# Reading an antibody interface on LAMTOR5-like, one variant at a time

The target is the ragulator complex protein LAMTOR5-like from Comatulida.

Target sequence: MEGELDIQLDKTMNAPGVTGVICTDQQGLCLGVKGESLSQSAGLVTGLAQQAALLSSDGSKVPVVCLEYEKGNILIKSEKGVSMAVRKVKL

Starting antibody Fv, each chain numbered sequentially from 1: VH: EVQLVQSGAEVKKPGESLKISCKGSGYTFTDSYIGWVRQMPGKGLEWMGVINVRYGVERYSPSFQGQVTISADKSISTAYLQWSSLKASDTAMYYCARSPKNYYPYNQYDGMDVWGKGTTVTVSS VL: QSVLTQPPSASGTPGQRVTISCSGSSSNIGLNGGYWYQQLPGTAPKLFIYRGNKRASGVPDRFSGSKSGTSASLAISGLRSEDEADYYCAAQDLFSARDVFGTGTKVTVL

Computed backbone of the complex, before any changes:
């Protein structure tokens, strides 16, 4: 599992415009981080995902959270107790 | 039946090392967190830290960071709490407790639903 | 460092309703709700209430939890002698990704 996570993070870092990625668990622990400075944000990533999930009335999936900035965005996606946040810059 | 079986009572002197254990049974150990909780005699509960068993990632309370080590051996479904050098102030009851991983709904934390019976640690000269 | 504050004690006679408060913050109870543990004398804690208002399996329905803003509350209706115990609220602190326990409330049945 840990080797597979590291491979996944490397693939994500290779996508266009991606400058950083972090993966967190249900208690906000950092499971892995690569690239630009998301390491201190692990609890916030998990917390945003958990709060966003409360907006879904059917509970089928955690919604994707997008934080839009002038120069880029942060996307947070969650599945099976793991949250991944990806920092991207506009190209 | 889901159980956490903790190692037996310990009587130690200051400066000695100690490693106590918490063995899980009746569930998939890697699908859980194991937390450690201290209760000094006559006092309340203090959260010490937690381990994500699958990934081996720990988090400590600031009061316990650098004071103890939390670890797990998933091949034998066992979590550990360890001191390199005990102090008299470490005299307490130590509980382990499980938090299940909830895949549904919404990555929610459900608290510590199964507790061990505790390990009494006495540190005296 | 987050602290959850509870009254140190509460009491009632059999059949009365006893309510225990727990003061938290927007980063813990306000976001994730509170949790409640019962600790009978000489025993390990037992989860009674999770995520503010949900009862754990096997917990009598006379125990109920609620949340208002950044505070949690545990109510025991129809108080019984076996309810005499210490009760701890707990929460997950968002910013630190750590659990925190309340200061504890000793419930005495008169």
């Amino acid at each position: 599992m840990e080797g597979e996570l590291d491979i996944q993070l490397d693939k994500t870092m290779n996508a266009p415009g991606v400058t950083g990625v972090i993966c967190t668990d249900q208690q906000g622990l950092c499971l892995g981080v690569k690239g630009e400075s998301l390491s201190q944000s692990a609890g916030l990533v998990t917390g945003l995902a958990q709060q966003a999930a409360l907006l879904s009335s059917d509970g089928s999936k955690v919604p994707v959270v997008c934080l839009e900035y002038e120069k880029g965005n942060i996307l947070i996606k969650s599945e099976k107790g793991v949250s991944m946040a990806v920092r991207k810059v506009k190209l | 039946e889901v159980q956490l079986v903790q190692s037996g009572a310990e009587v130690k002197k200051p400066g000695e090392s100690l490693k106590i254990s918490c063995k899980g049974s009746g569930y998939t150990f890697t699908d859980s967190y194991i937390g450690w909780v201290r209760q000094m005699p006559g006092k309340g509960l203090e959260w010490m830290g937690v381990i994500n068993v699958r990934y081996g990632v720990e988090r400590y309370s600031p009061s316990f960071q650098g004071q103890v080590t939390i670890s797990a051996d998933k091949s034998i479904s066992t979590a550990y709490l360890q001191w390199s050098s005990l102090k008299a102030s470490d005299t307490a009851m130590y509980y382990c407790a499980r938090s299940p991983k909830n895949y549904y709904p919404y990555n929610q934390y459900d608290g510590m639903d199964v507790w061990g019976k505790g390990t009494t640690v006495t540190v005296s000269s | 460092q987050s602290v959850l504050t509870q009254p140190p004690s509460a009491s009632g006679t059999p059949g009365q309703r006893v309510t225990i408060s727990c003061s938290g913050s927007s980063s813990n109870i306000g976001l994730n709700g509170g949790y409640w543990y019962q600790q009978l004398p000489g025993t390990a804690p037992k989860l009674f209430i999770y995520r503010g208002n949900k009862r754990a399996s096997g917990v009598p329905d006379r125990f109920s939890g609620s949340k208002s803003g950044t505070s949690a509350s545990l109510a025991i209706s129809g108080l019984r002698s076996e309810d005499e115990a210490d009760y701890y609220c707990a929460a997950q602190d968002l910013f630190s990704a750590r659990d925190v326990f309340g200061t504890g409330t000793k419930v005495t049945v008169l």

All structures and binding effects described here are computed predictions, not measurements.

## Heavy-chain Y33F with light-chain L31M

Would the variant carrying heavy-chain Y33F and light-chain L31M be preferred over the baseline for engaging the target?

Result: No, the baseline is predicted to bind better, and it stays. Heavy-chain Y33, in CDR-H1, lies against target D25 and Q27 and hydrogen-bonds to D25 and the backbone of Q26. Light-chain L31, in CDR-L1, touches target Q51 and adds a backbone hydrogen bond. The variant's own pose is uncertain, but phenylalanine lacks the hydroxyl for Y33's hydrogen bonds, a probable part of the loss.

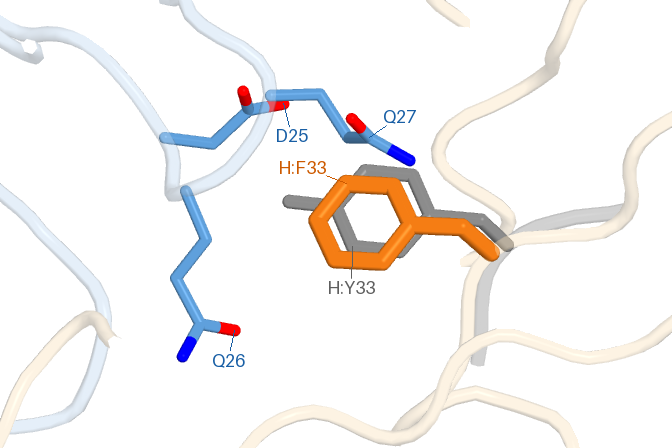
Heavy-chain Y33F beside target D25, Q26 and Q27, with the old side chain gray, the new one orange and the target residues blue. Here and below, any dashes link polar atoms that lie close in one sampled model; the text follows the consensus of the predictions, so the two can differ.

## Heavy-chain G56L with heavy-chain R59L

Would heavy-chain G56L and R59L together help or hurt the interaction with the target?

Result: Hurt, according to the prediction; the baseline is kept. Both residues are in CDR-H2. G56 makes no lasting contact, while R59 rests on target L29. A leucine might be expected to suit another leucine, and the variant's pose is too uncertain to read, so the contacts don't explain this result.

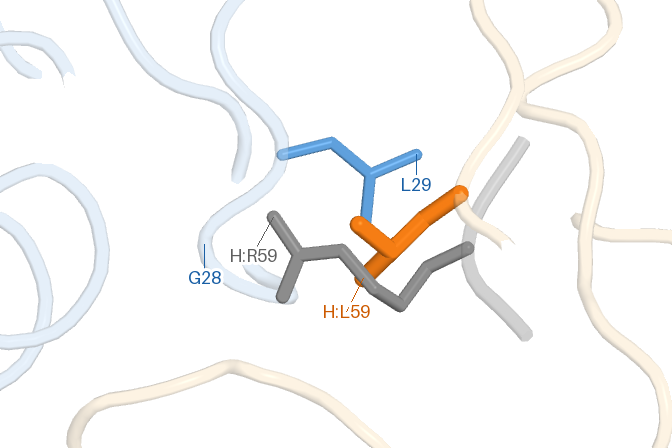
Heavy-chain R59L beside target G28 and L29.

## Heavy-chain N102S with heavy-chain Y104K

What consequence do heavy-chain N102S and Y104K have for binding to the target?

Result: None of note; predicted binding is about the same, and the baseline stays. In CDR-H3, N102 gives a backbone hydrogen bond to target Q26, but S102 only grazes that residue. Y104 bonds to the backbone of target D58 and covers G59 and S60, whereas K104 finds no stable partner. These contacts probably contribute little to the ranking.

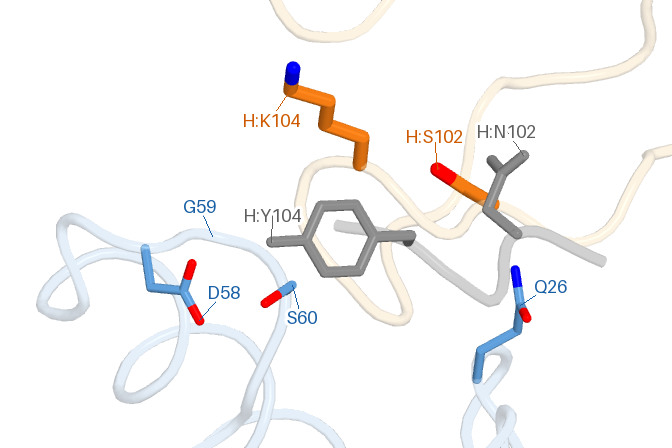
Heavy-chain N102S and Y104K beside target Q26, D58, G59 and S60.

## Heavy-chain Y33R with heavy-chain N102H

In short, what is the expected effect of heavy-chain Y33R plus N102H on binding?

Result: Expected to have almost no effect, so the baseline stays. R33 replaces tyrosine's contacts with a salt bridge to target D25, hydrogen bonds to Q26 and Q27, and contact with Q27. H102 loses the backbone bond to Q26. Arginine's positive charge suits the acidic D25, which likely makes up for the missing tyrosine.

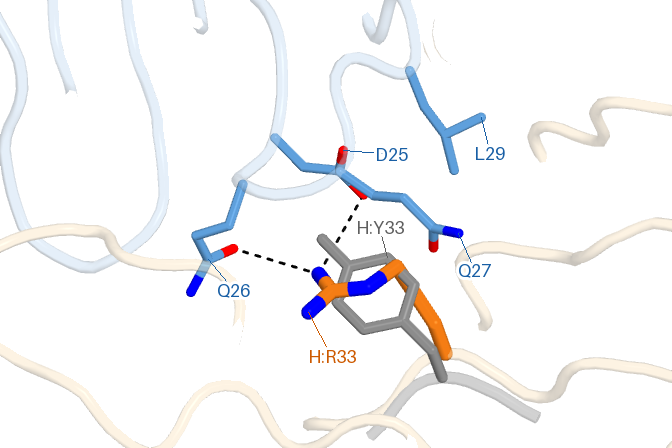
Heavy-chain Y33R beside target D25, Q26, Q27 and L29.

## Heavy-chain Y33Q with heavy-chain V57F

Would the variant with heavy-chain Y33Q and V57F be preferred over the baseline?

Result: No, the baseline is predicted to bind better and is retained. Y33 again gives up its place beside target D25, Q26 and Q27. V57, in CDR-H2, sits on target L29 and L31. No reliable pose emerges for the variant. Glutamine is polar but has no aromatic ring, which may matter here, though V57F could equally be responsible.

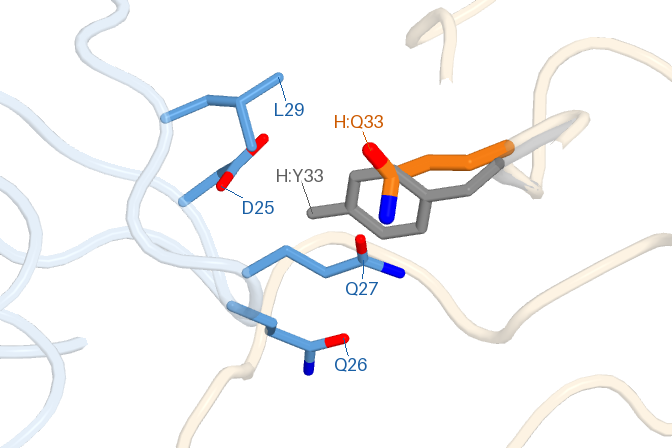
Heavy-chain Y33Q, laid onto the earlier design's pose, beside target D25, Q26, Q27 and L29.

## Heavy-chain Y106F with heavy-chain N107T

Would heavy-chain Y106F and N107T help or hurt the interaction with the target?

Result: Neither, really; the two designs are predicted to be about level, and the baseline stays. In CDR-H3, Y106 touches target A53, S56 and G59 and bonds to the backbone of the last two. F106 loses those bonds but keeps A53 and reaches V62 and S78. T107 keeps N107's backbone bond to Q50, while giving up contact with Q26 and G81. The new nonpolar contact with V62 may offset the lost hydrogen bonds.

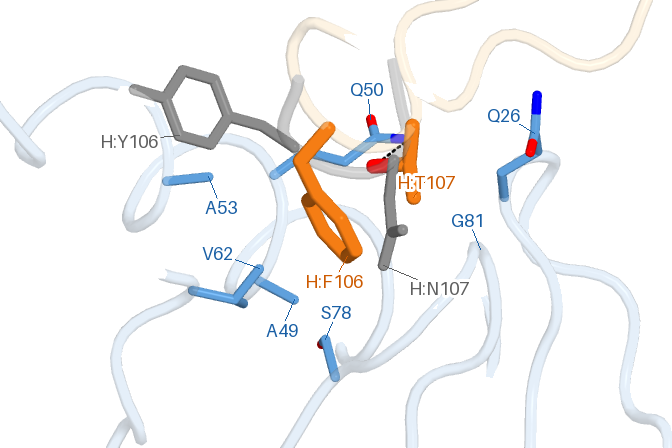
Heavy-chain Y106F and N107T beside target Q26, A49, Q50, A53, V62, S78 and G81.

## Heavy-chain P100I with light-chain N32V

What consequence do heavy-chain P100I and light-chain N32V have for binding?

Result: Binding is predicted to become weaker, and the baseline stays. P100, in CDR-H3, only brushes target Q26; N32, in CDR-L1, only brushes Q50 and Q51. With such light contacts beforehand and no dependable pose afterward, the interface offers no explanation.

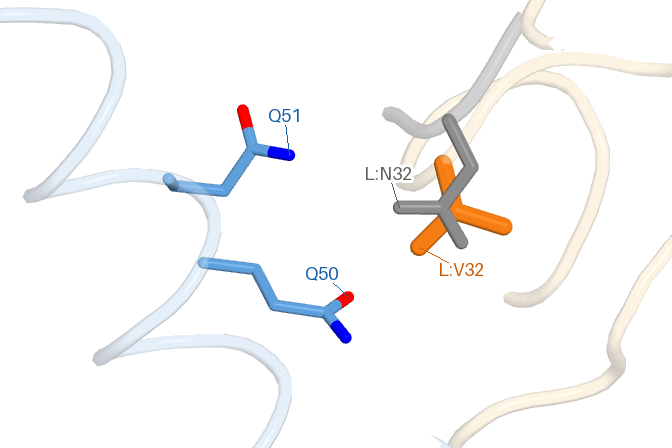
Light-chain N32V beside target Q50 and Q51.

## Heavy-chain Y33D with heavy-chain N107Y

For a short answer: what is the expected effect of heavy-chain Y33D and N107Y on binding?

Result: Expected to diminish it; the baseline holds. Y33D places an acid where tyrosine had bonded to target D25, and like charges probably repel. N107, which touches target Q26 and G81 and has a backbone bond to Q50, becomes a much bulkier tyrosine. The model gives no trustworthy pose, so the two effects can't be separated.

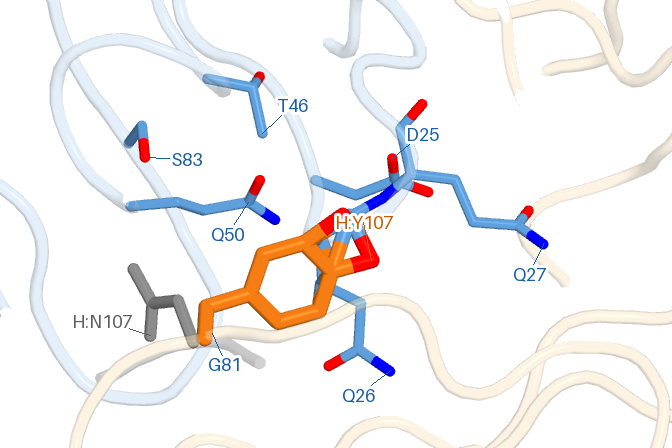
Heavy-chain N107Y beside target D25, Q26, Q27, T46, Q50, G81 and S83.

## Heavy-chain K101M with heavy-chain Y109H

Would the variant with heavy-chain K101M and Y109H be preferred over the baseline?

Result: Yes, it is predicted to bind far better and becomes the new baseline. Both positions are in CDR-H3, and their direct contacts hardly change: M101 grazes target Q26 as K101 did, and H109 still rests on Q27 as Y109 did. Elsewhere, Y33, Y104 and N107 each lose a contact. The listed contacts therefore don't account for the gain, nor show which substitution drives it.

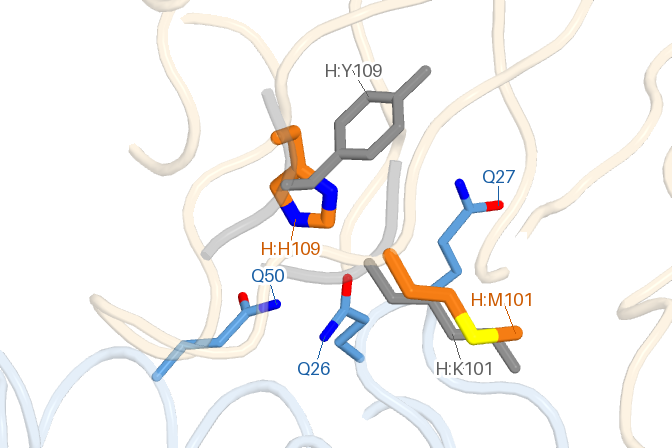
Heavy-chain K101M and Y109H beside target Q26, Q27 and Q50.

## Heavy-chain Y106S with light-chain L94H

Would heavy-chain Y106S and light-chain L94H help or hurt the interaction?

Result: Hurt, by prediction, so the baseline is unchanged. In this baseline, Y106 covers target V62 and G81 and hydrogen-bonds to S83; S106 merely skims Q50 and A53. In CDR-L3, H94 keeps L94's contact with target G47 and adds L44. Serine is probably too small to replace tyrosine's contacts, though L94H may share the blame.

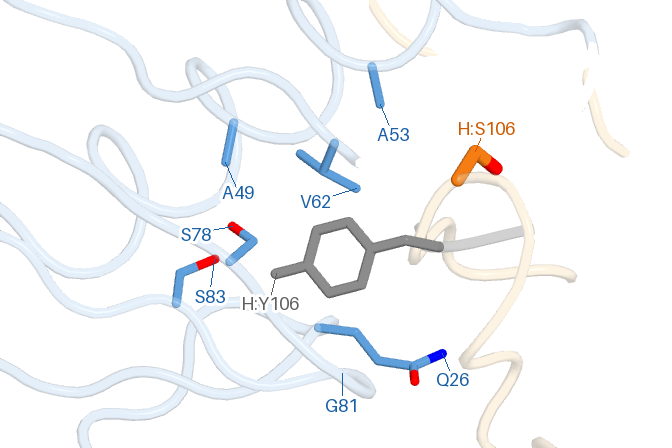
Heavy-chain Y106S beside target Q26, A49, A53, V62, S78, G81 and S83.

## Heavy-chain Y104T with heavy-chain N107L

What consequence do heavy-chain Y104T and N107L have for binding?

Result: Essentially none is predicted, and the baseline stays. Y104 touches target S60, a contact T104 doesn't keep. N107 has only slight contact with Q26 and Q50, whereas L107 sits against Q50, V62 and G81 and makes a backbone bond to Q50. Leucine's nonpolar contact with V62 plausibly balances what is lost at 104.

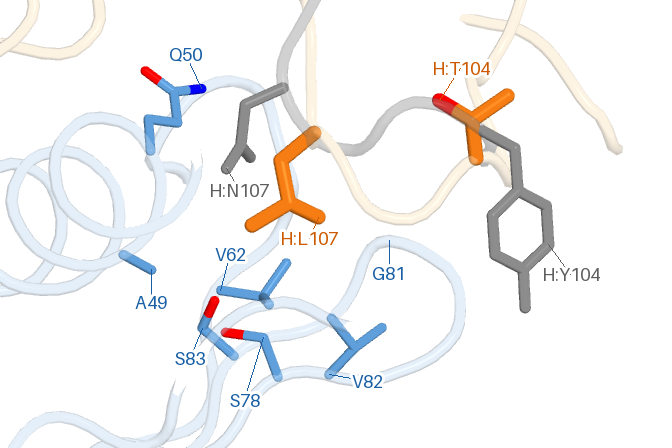
Heavy-chain Y104T and N107L beside target A49, Q50, V62, S78, G81, V82 and S83.

## Heavy-chain Y106Q with heavy-chain H109Y

What effect should be expected from heavy-chain Y106Q and H109Y, the latter restoring the starting residue?

Result: Expected to have little or no effect; the baseline remains. Q106 trades target V62, G81 and S83 for L54. Y109 rests on target Q27, just as H109 does. Light-chain Q92 loses its bond to the backbone of Q27. Restoring tyrosine at 109 has no visible cost here, although Y106Q could be masking one.

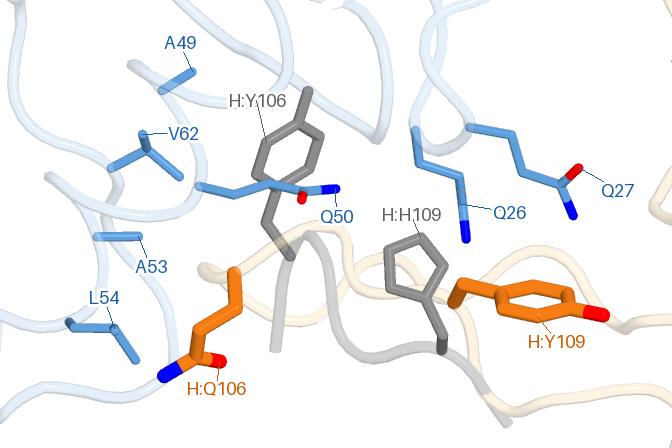
Heavy-chain Y106Q and H109Y beside target Q26, Q27, A49, Q50, A53, L54 and V62.

## Heavy-chain H109N with light-chain Q92H

Would the variant with heavy-chain H109N and light-chain Q92H be preferred over the baseline?

Result: Yes, it is predicted to bind far better, and it is the new baseline. N109 stays on target Q27. In CDR-L3, H92 keeps Q92's contact with Q27 and its bond to that residue's backbone. What changes is nearby: light-chain L94 and F95 both reach target G43, and A97 reaches L29. That wider light-chain contact may contribute, but neither substitution can be credited alone.

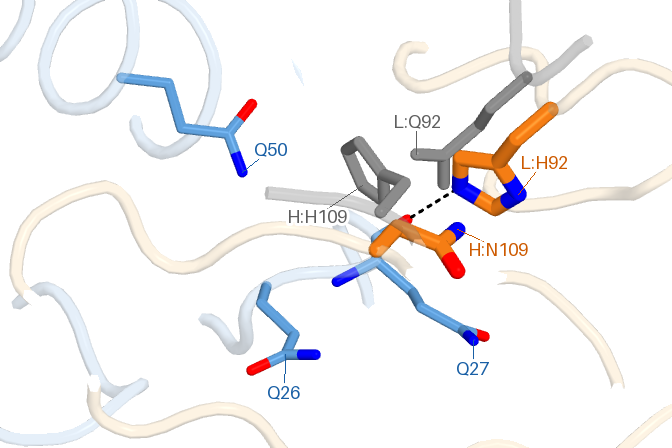
Heavy-chain H109N and light-chain Q92H beside target Q26, Q27 and Q50.

## Heavy-chain Y55F with light-chain L94V

Would heavy-chain Y55F and light-chain L94V help or hurt the interaction?

Result: Neither, as far as the prediction can tell, so the baseline stays. Y55, in CDR-H2, touches target E2, L5 and L31; F55 keeps the two leucines and swaps E2 for V82. V94 keeps L94's contact with T46 but loses Q27 and G43. Heavy-chain K74 gains a salt bridge with E2. The preserved aromatic ring probably helps F55 stay on its nonpolar neighbors.

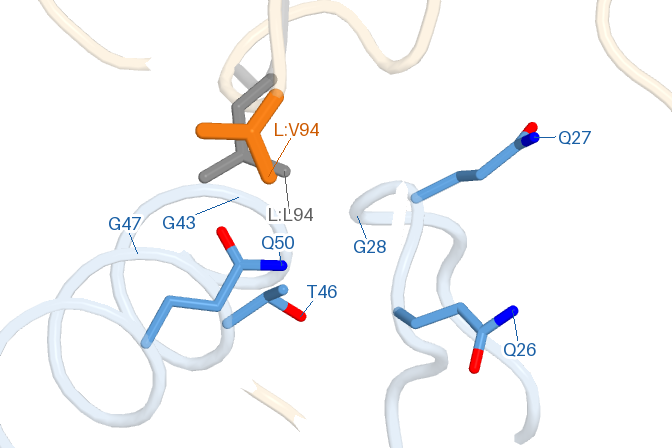
Light-chain L94V beside target Q26, Q27, G28, G43, T46, G47 and Q50.

## Heavy-chain Y106P with light-chain L31F

What consequence do heavy-chain Y106P and light-chain L31F have for binding?

Result: Binding is predicted to become stronger, and this variant is the new baseline. P106 keeps Y106's contact with target L54 and exchanges A53 for Q50, while neighboring P105 gains V62. F31 sits firmly on target Q51, which L31 only grazed. Phenylalanine's larger side chain likely covers Q51 better, but the pair shares the credit.

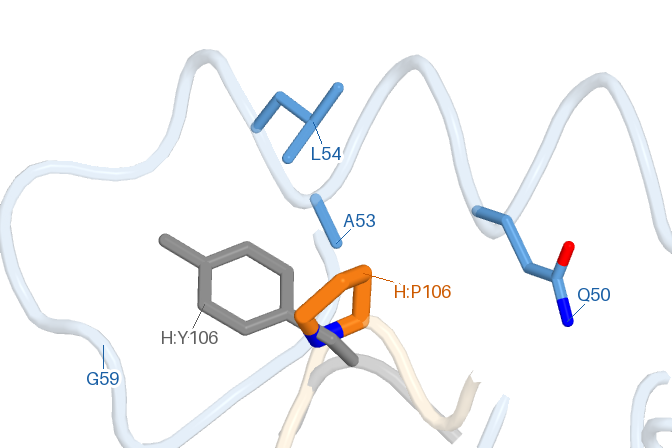
Heavy-chain Y106P beside target Q50, A53, L54 and G59.

## Light-chain F31Y with light-chain A97G

What is the expected effect of light-chain F31Y and A97G on binding?

Result: Expected to diminish it, so the baseline is kept. Y31 gains a hydrogen bond to target Q50 but gives up F31's contact with Q51. In CDR-L3, A97 lies on target G28 and L29; G97 has only faint contact with Q27 and L29. Glycine has no side chain to cover L29, a likely contributor.

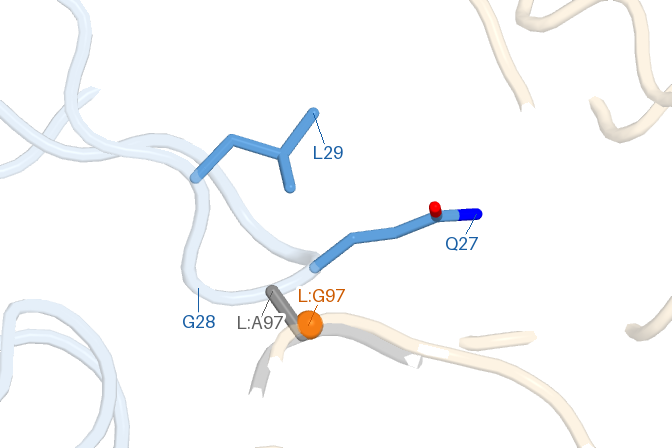
Light-chain A97G beside target Q27, G28 and L29.

## Heavy-chain Y55F with light-chain L94A

Would the variant with heavy-chain Y55F and light-chain L94A be preferred over the baseline?

Result: No, the baseline is predicted to bind better and stays. Y55 spans target E2, L5, L31 and V82, but F55 holds only L31. L94 covers Q27, G43 and T46, while A94 just skims G43 and L44. Y55F was roughly neutral alongside L94V in an earlier baseline, so alanine's small size is the likelier problem, though not a proven one.

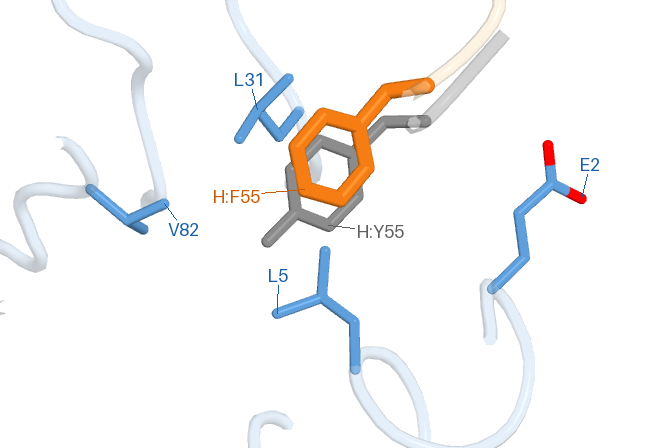
Heavy-chain Y55F beside target E2, L5, L31 and V82.

## Heavy-chain P105G with light-chain A97N

Would heavy-chain P105G and light-chain A97N help or hurt the interaction?

Result: Hurt, and by a large predicted margin; the baseline stands. P105, in CDR-H3, covers target S60, K61 and V62, and G105 has no lasting contact at all. N97 keeps G28 but loses L29. Removing proline's side chain and placing a polar one near a leucine both plausibly cost binding, in unknown proportions.

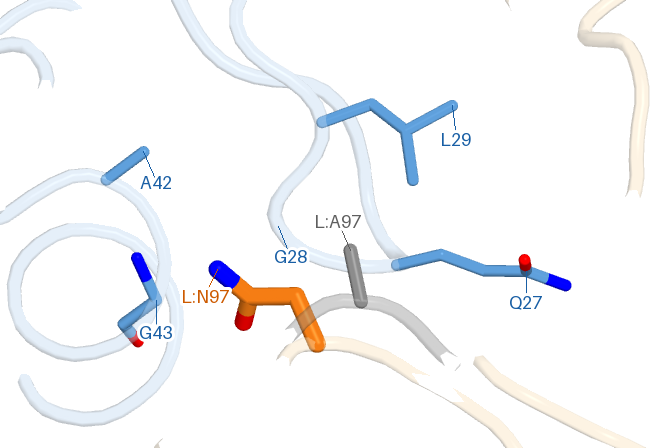
Light-chain A97N beside target Q27, G28, L29, A42 and G43.

## The final design

The best design overall is the variant that introduced heavy-chain Y106P and light-chain L31F. It also carries heavy-chain K101M and Y109N and light-chain Q92H, and is predicted to bind far better than the starting antibody.

Final design: VH: EVQLVQSGAEVKKPGESLKISCKGSGYTFTDSYIGWVRQMPGKGLEWMGVINVRYGVERYSPSFQGQVTISADKSISTAYLQWSSLKASDTAMYYCARSPMNYYPPNQNDGMDVWGKGTTVTVSS VL: QSVLTQPPSASGTPGQRVTISCSGSSSNIGFNGGYWYQQLPGTAPKLFIYRGNKRASGVPDRFSGSKSGTSASLAISGLRSEDEADYYCAAHDLFSARDVFGTGTKVTVL

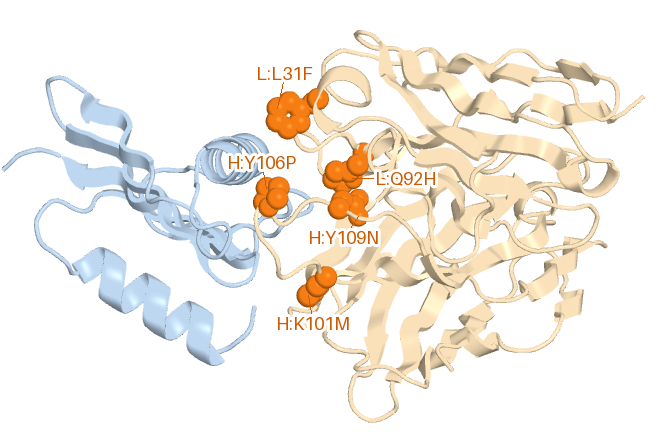
The whole final complex, with the target pale blue, the binder pale orange and the side chains that differ from the start shown as orange spheres.

## What this target wants from a binder

The predictions favor a heavy chain that reads the target's D25–Q27 loop through position 33. Tyrosine serves there and arginine holds level; phenylalanine, glutamine and aspartate all appear in weaker variants, each with a partner substitution. An acid facing D25 is the clearest thing to avoid.

In CDR-H2, Y55, V57 and R59 cover a largely nonpolar patch around target L29 and L31. An aromatic at 55 looks sensible, while V57F and R59L appear only in weaker pairs.

CDR-H3 is more forgiving. Position 106 accepts phenylalanine or glutamine without clear change, and proline belongs to a winning pair; serine does not fare well. Position 107 tolerates threonine or leucine, but tyrosine sits in a weaker pair. P105 deserves keeping for its cover over S60, K61 and V62. Position 109 touches Q27 as tyrosine, histidine or asparagine, so its contacts alone don't reveal the best choice.

On the light chain, the predictions favor phenylalanine at 31 against Q51, histidine at 92 beside Q27, and a midsized nonpolar residue at 94, where leucine and valine outperform alanine and histidine in the pairs tried. Small, nonpolar A97 suits G28 and L29 better than glycine or asparagine seems to. Because every variant changes two residues, these remain preferences to test singly, not settled rules.